Substitutions in a helical minibinder against an archaeal metal-dependent regulator

The target is a metal-dependent transcriptional regulator from a Thermoplasmatota archaeon, or possibly one domain of it: MNKETREEYLETLYKLSLKADGKKIKTGEIAEELGVKPPTVTEVLPRLEEEGCLEYRPYQGVKLTGKGLTEGKRIVRTHRVIEVFLDEYFSISGQTLHEKACEMEHIFDLEMINEMCERLGAPEECPHGNEIPPCDIEICPVEGDRD

The starting binder is a helical protein of 73 residues: VAEFVEWLLRQRREIRRRLRAEGRGGEESVRAARAVLELILMLRSLVPDDPALQRRIEREAEEARRDVERFAQ

Folding the sequences together gives this model.
Amino acid sequence: MNKETREEYLETLYKLSLKADGKKIKTGEIAEELGVKPPTVTEVLPRLEEEGCLEYRPYQGVKLTGKGLTEGKRIVRTHRVIEVFLDEYFSISGQTLHEKACEMEHIFDLEMINEMCERLGAPEECPHGNEIPPCDIEICPVEGDRD
Amino acid sequence: VAEFVEWLLRQRREIRRRLRAEGRGGEESVRAARAVLELILMLRSLVPDDPALQRRIEREAEEARRDVERFAQ
């Protein structure tokens, strides 16, 4: 499974999981959010389950594991850091801001995003007012031991 | 601003390395290469009065265009 598809699914699942408040996410919700047909979603979910990112039960839905939540949070953080960058340096706003951030979020790795965030002054919110999730310490590339 | 532009241009080597290591021509690689090209071209607006940095940006943009072409074929 290519990196872009994997990350788009995990980002979407993370955001839906916050709305679901611990309940399972239905495959129809995933398909609608991604703008794809339901069979496409049901082909991808088993691959993400095989990676340990989610538990998928046909007809009951999807629940992210701790690994899936952590990875989805990281991708959302990447998106929102890029939005701050584009807004601050290029005065890009509105739907164009979101679209450009979506295009760029897959080209940066975690280390690059963390350094970008620091150079931007460690903002806590994106230009839309949404929280920028903190970097998970266990995966953060800061030198030295992490919890 | 110029230091941020320089930092971004330095990241391009690692981004390019990662795209090549993923080993696939195709739509994902083309989209990533186009996103990199767009980013580099956008940097020109940040340093309008710095001819040396403008020339560096143009060299990096030329290389990024070649990457787009390579992955598109």

The site on the target has a hydrophobic stretch that includes F85, Y89, F90, M104, M112 and M116 on helices, and I107 and F108 on a loop. Charged target residues such as E4, K100, D109, E115 and R119 also lie at the site. The binder meets this surface with its first two helices. Any residue numbered above 73 is the target's, and lower numbers are the binder's unless stated otherwise.

All structures and binding outcomes here come from computation, and none has been measured. Each step is compared with the reference, the best design up to that point, which is initially the starting binder.

1. What happens when L43F and L46W put aromatic rings on the binder's second helix? L43 only grazes the target's F90, while L46 rests against Y89 and F90. The modelled interface deteriorates sharply, and the reference stays. The variant has no reliable placement on the target, so its contacts cannot be read. Larger rings may crowd a surface that already carries aromatic side chains, though either substitution could be responsible.

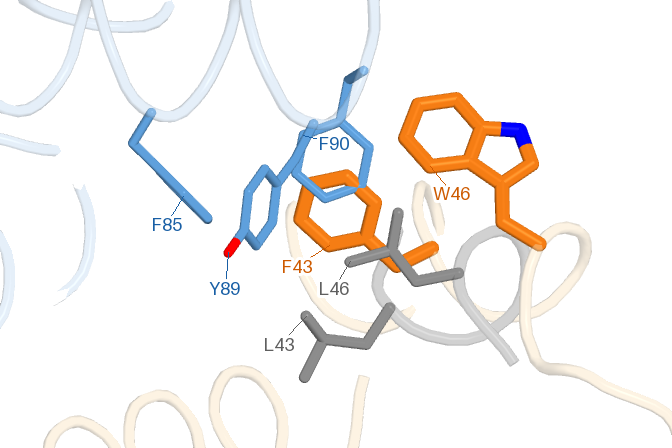
L43F and L46W near the target's F85, Y89 and F90, overlaid on the earlier pose, with old side chains gray, new ones orange and target residues blue. Each close-up shows one of several predicted models, with close polar atoms joined by dashes; the description keeps to bonds found in a majority of the models.

2. How does the binder respond to I15W with M42V? I15, on the first helix, lies against the target's F108 and M112, and M42, on the second, against F90 and M104. The pair is predicted to weaken binding greatly and is dropped. No dependable bound arrangement emerges. Tryptophan may be too bulky for the space at 15, and valine may be too short to replace methionine, but this step cannot separate the two.

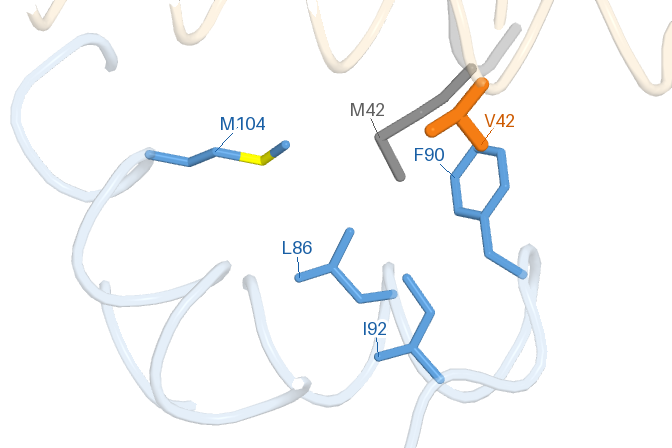
M42V overlaid on the earlier pose, beside the target's L86, F90, I92 and M104.

3. What comes of combining I15N and L39I? I15 contacts the target's F108 and M112, while L39, on the second helix, sits against F85 and M104. Together they are expected to hurt badly, and neither is kept. The model cannot settle on where this variant sits. Asparagine would bring a polar amide to a hydrophobic patch, and isoleucine branches closer to the backbone than leucine, so either could plausibly spoil the fit.

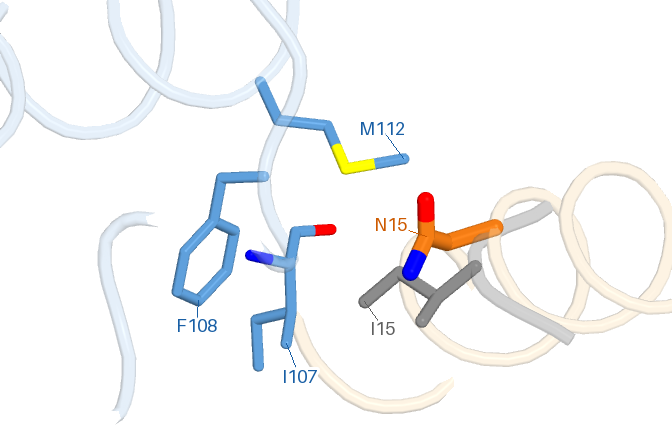
I15N overlaid on the earlier pose, with the target's I107, F108 and M112.

4. What is the effect of W7R together with M42Y? W7 spreads from the first helix across the target's M112, E115, M116 and R119, and M42 touches F90 and M104. Predicted binding weakens by a large margin, leaving the reference unchanged. There is no trustworthy complex to inspect. Arginine would give up tryptophan's broad ring and bring a positive charge near R119, while tyrosine may be too wide and rigid at 42. Their separate shares of the loss are unknown.

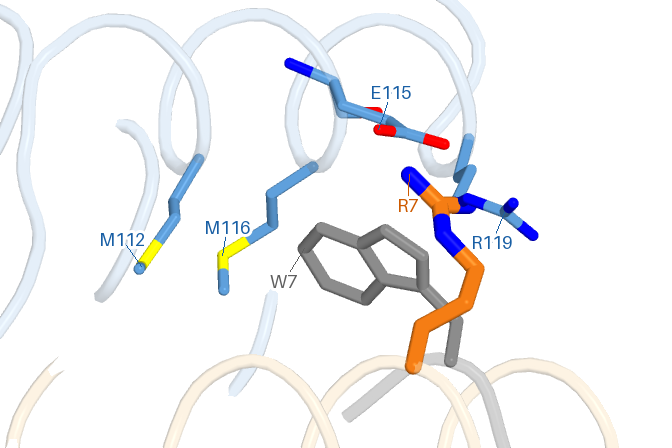
W7R overlaid on the earlier pose, facing the target's M112, E115, M116 and R119.

5. How do A35Q and L39V fare on the second helix? The small A35 sits against the target's I107, and L39, one turn along, meets F85 and M104. The modelled interface deteriorates severely, so both are set aside. The variant's position on the target is too uncertain to give contacts. Glutamine may not fit where alanine does, and valine may leave a gap. Both variants that put a beta-branched residue at 39 do poorly, but each carries a second substitution.

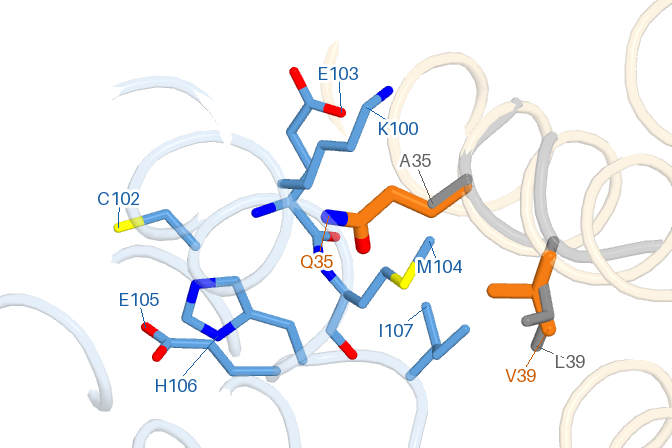
A35Q and L39V overlaid on the earlier pose, near the target's K100, E103, M104 and I107.

6. What follows from E14N and M42K? E14, on the first helix, touches the target's M112 and lies near D109, which shares its negative charge. M42 contacts F90 and M104. This pair is predicted to strengthen binding, and the variant becomes the reference. N14 only brushes M112, and the like-charge pairing with D109 is gone. K42 keeps F90, presumably through the hydrocarbon part of its side chain, but loses M104. Relief of charge repulsion is a plausible reason for the gain, although this step alone cannot assign the credit.

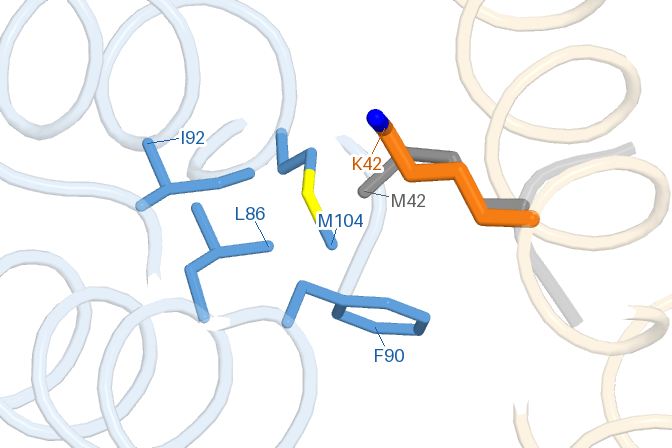
M42K beside the target's L86, F90, I92 and M104.

7. Does R12M make a difference? R12 is on the first helix and has no lasting contact with the target. The modelled interface improves, and M12 joins N14 and K42 in the reference. The methionine now lies against the target's F108. As this is the only substitution, the gain belongs to it, probably because a flexible nonpolar chain suits the phenylalanine ring better than a charged arginine does.

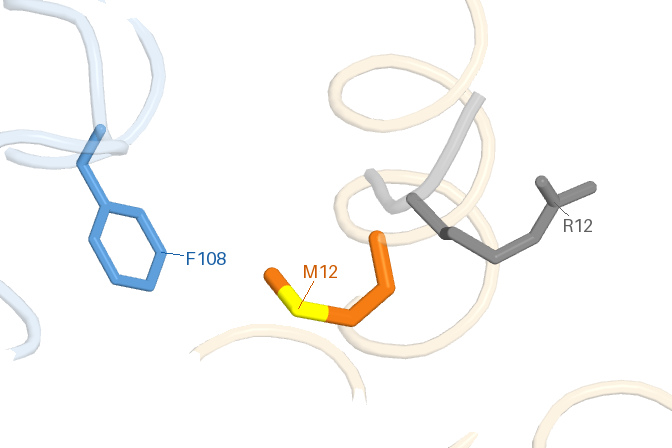
R12M next to the target's F108.

8. What does L8M do on the same helix? L8 rests on the target's F85. Predicted binding is essentially unchanged, so the reference keeps leucine. M8 retains F85 and also reaches F108. Elsewhere, the binder's W7 gains a hydrogen bond to E115 but loses contact with M112, I15 picks up F108, and E28 touches the target's K3. These shifts may offset one another, and they show that an added contact need not bring a predicted benefit.

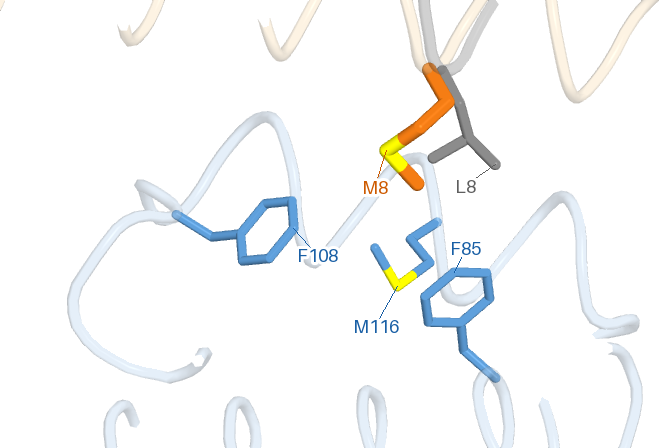
L8M among the target's F85, F108 and M116.

9. What happens if K42M returns methionine to the second helix? K42 contacts the target's F90. The modelled interface neither improves nor deteriorates appreciably, and K42 stays in the reference. M42 regains M104 alongside F90, and the binder's E28 is no longer close to the like-charged E4 of the target. Since lysine and methionine do about equally well here, the gain in step 6 probably comes from E14N.

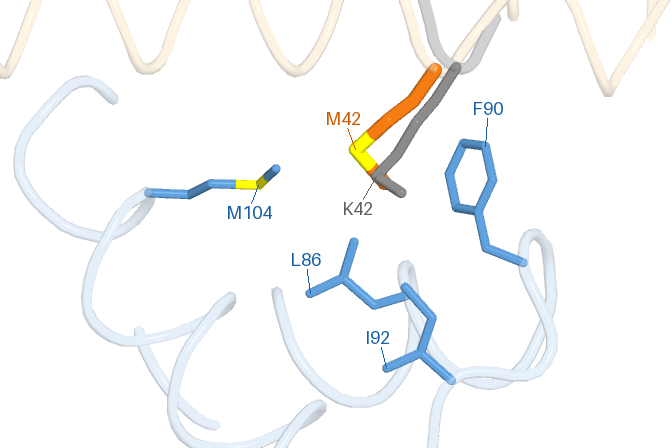
K42M with the target's L86, F90, I92 and M104.

10. How does F4M play out near the start of the first helix? In the reference, the binder's F4 lies against the target's F85, Y89 and R119. The substitution is expected neither to help nor to hurt, and it is not adopted. M4 keeps those partners and adds L120. The binder's V1 also meets Y89, W7 forms a hydrogen bond to E115, and E28 loses its proximity to the target's E4. A sizeable hydrophobic side chain seems sufficient here, with or without a ring.

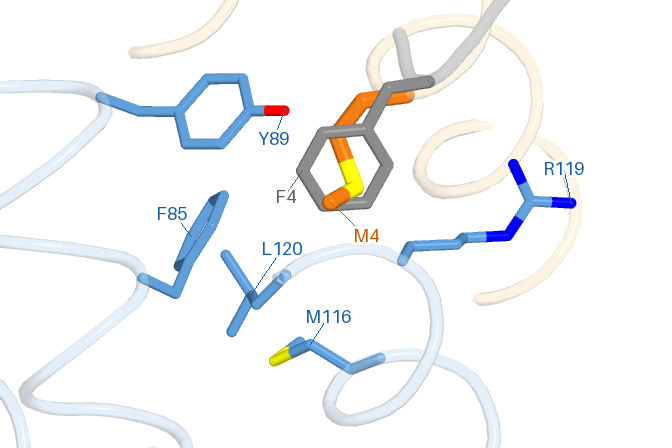
F4M amid the target's F85, Y89, M116, R119 and L120.

11. And what of K42V on its own? The long side chain of K42 lies against the target's F90. Valine is predicted to weaken binding greatly, and the reference retains lysine. V42 still touches F90, so the contacts alone do not explain the loss. Lysine and methionine are both long, unbranched and comfortable in a helix, whereas valine is short and branches next to the backbone, which may impair the fit or the helix itself. M42V could therefore account for much of the loss in step 2, leaving the effect of I15W uncertain.

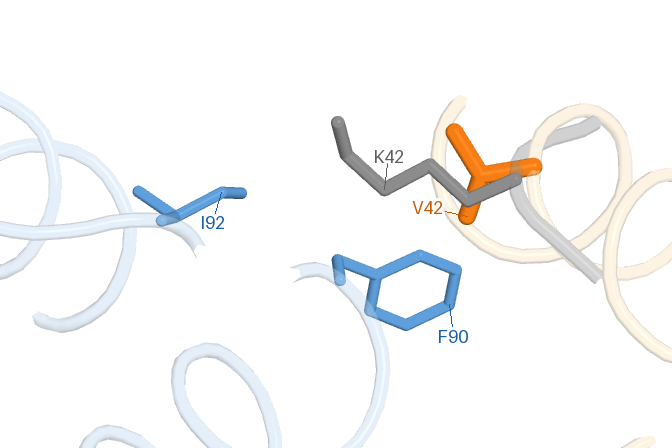
K42V near the target's F90 and I92.

12. What results from pairing N14R with K42M? N14 makes only glancing contact with the target's M112, and K42 touches F90. The combination is expected to help, and it becomes the reference, carrying M12, R14 and M42. R14 now lies against M112, while M42 contacts both F90 and M104. K42M alone makes little difference in step 9, so arginine is the likelier source of the gain. Its long chain can cover M112, as glutamate's does, without placing a negative charge near D109. No salt bridge to D109 is seen, however.

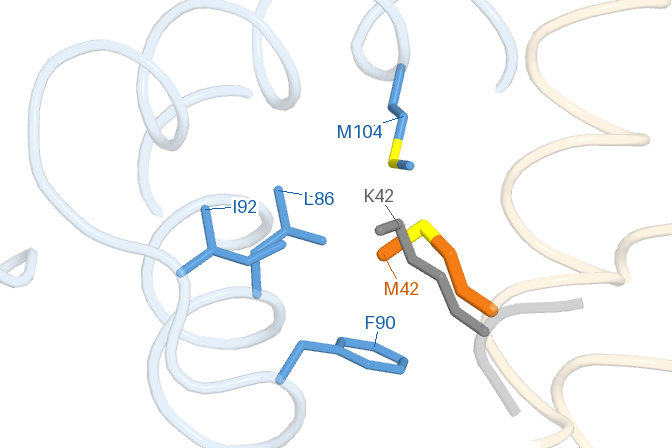
K42M in its setting of target residues L86, F90, I92 and M104.

13. How does L8M behave when joined by S29Y? L8 contacts the target's F85, and S29, on the second helix, has no consistent partner on the target. The modelled interface holds about level, and neither substitution is carried forward. M8 again touches F85 and F108, while Y29 finds no regular contact. This agrees with step 8 and suggests that leucine already serves well at position 8.

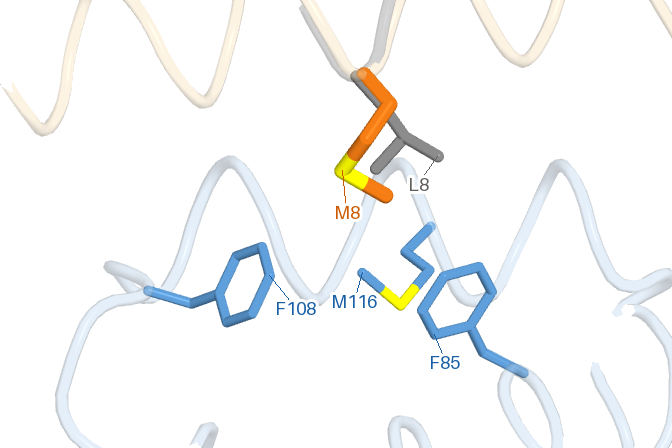
L8M alongside the target's F85, F108 and M116.

14. Does E58D matter? E58 sits on the binder's third helix and makes no sustained contact with the target. Predicted binding stays much the same, as does the reference. D58 makes no such contact either. Shortening an acidic side chain away from the interface presumably changes little that the target encounters.

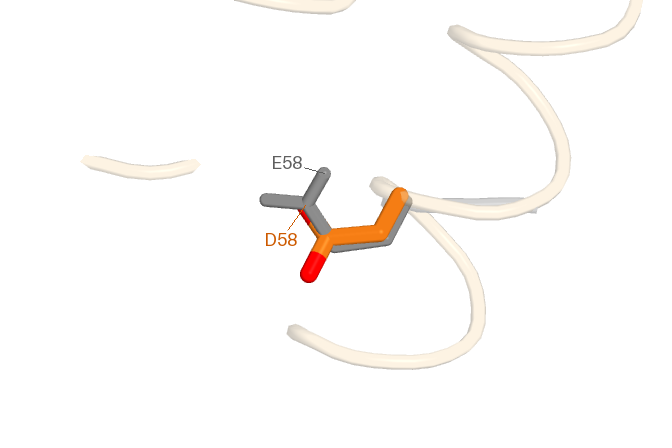
E58D, with no target residue close enough to be drawn.

15. What do A2V and S45A bring? A2, on the first helix, has no regular target contact, and S45, on the second, just skims F90. They leave the modelled interface about as good as before and are not retained. Neither V2 nor A45 keeps in contact with the target, and the binder's E28 loses its hydrogen bond to the backbone of the target's E4. Both that bond and the light touch on F90 appear dispensable in this variant.

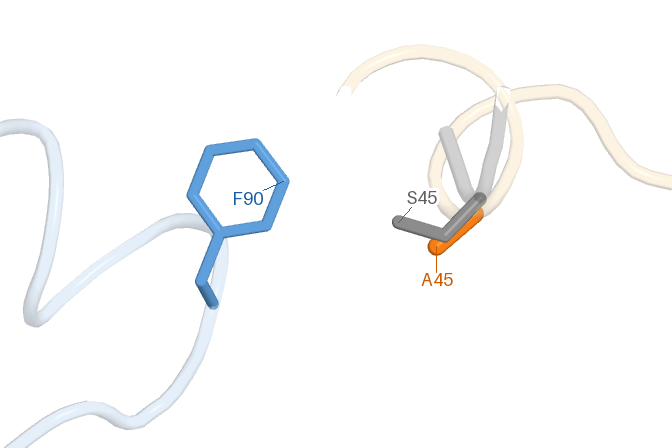
S45A beside the target's F90.

16. What is the consequence of L37R? L37 lies on the second helix, next to the interface residue E38, but does not itself engage the target. No real change in binding is predicted, so leucine remains. R37 also stays out of contact. Even a switch from hydrophobic to charged seems tolerated, probably because this side of the helix does not face the site.

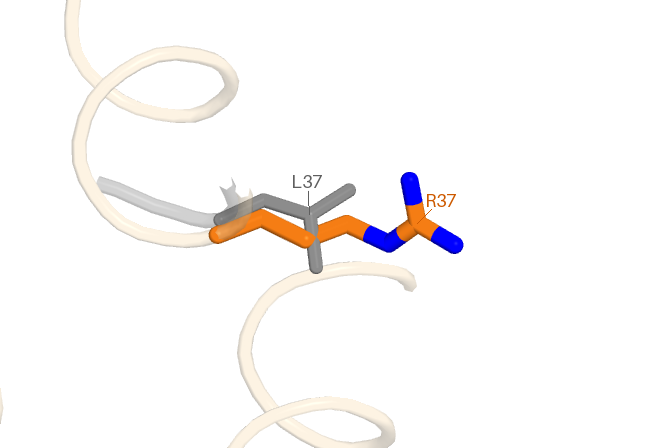
L37R, which has no target residue near enough to show.

17. How does the charge reversal R59E turn out? R59 is on the third helix, with no persistent target contact. The expected effect on binding is negligible, and the reference stands. E59 gains no partner on the target. As with position 58, the likely explanation is distance from the interface.

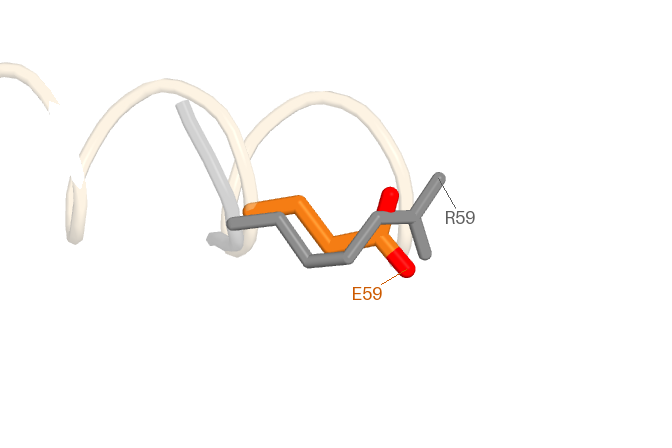
R59E, too far from the target for any of its residues to be drawn.

18. What happens when F4M and S45A come together? The binder's F4 contacts the target's F85, Y89 and R119, while S45 lightly touches F90. The modelled interface is about on a par with the reference, which is kept. M4 has the same partners as phenylalanine, A45 has no regular contact, and the binder's R18 loses its hydrogen bond to the backbone of I107. The result matches the tolerance of these substitutions in steps 10 and 15.

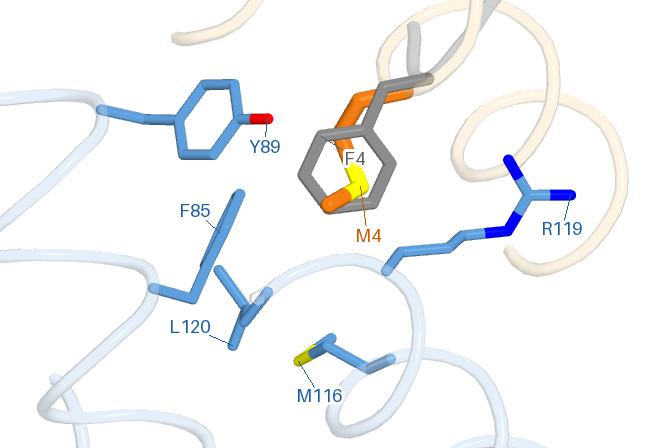
F4M surrounded by the target's F85, Y89, M116, R119 and L120.

The best design overall is the one from step 12: VAEFVEWLLRQMRRIRRRLRAEGRGGEESVRAARAVLELILMLRSLVPDDPALQRRIEREAEEARRDVERFAQ

It differs from the start only by R12M and E14R, since position 42 has returned to methionine. It is predicted to bind far better than the starting design, and its interface is modelled with confidence.

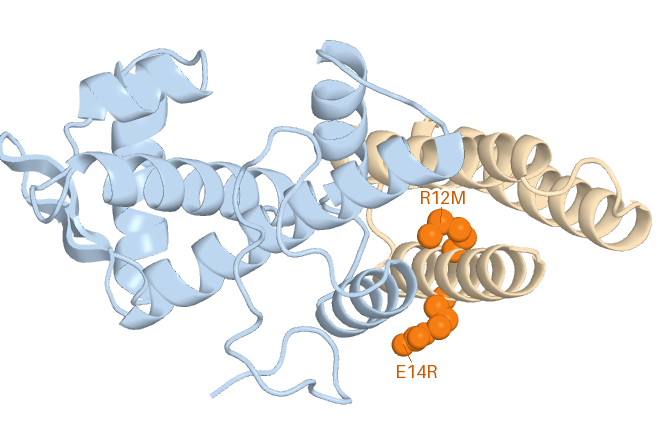
The whole final complex, with the target pale blue, the binder pale orange and the side chains that differ from the start as orange spheres.

For this target, the predictions favor a broad hydrophobic face across two binder helices. On the first, F4 and L8 cover the target's F85, W7 spans M112 to R119 and hydrogen bonds to E115, and I15 meets I107 and M112. Methionine does about as well at 4 or 8. On the second, A35 sits against I107, while L39, M42 and L46 cover F85, M104, F90 and Y89. Polar contacts complete the modelled interface: the binder's R31 and E38 form salt bridges with the target's E4 and K100, and R18 and E28 make hydrogen bonds to the target's backbone, though these substitutions never test those positions directly.

The clearest preferences are for methionine at 12 to reach F108, for arginine over asparagine or glutamate at 14 near M112 and D109, and for a long, unbranched side chain at 42. The predictions argue against valine at 42 and, by inference, against a negative charge at 14. They also favor leaving W7, I15, A35, L39, L43 and L46 in place, with the caution that these are changed only in pairs. The substitutions tried at 2, 29, 37, 45, 58 and 59 offer no predicted gain.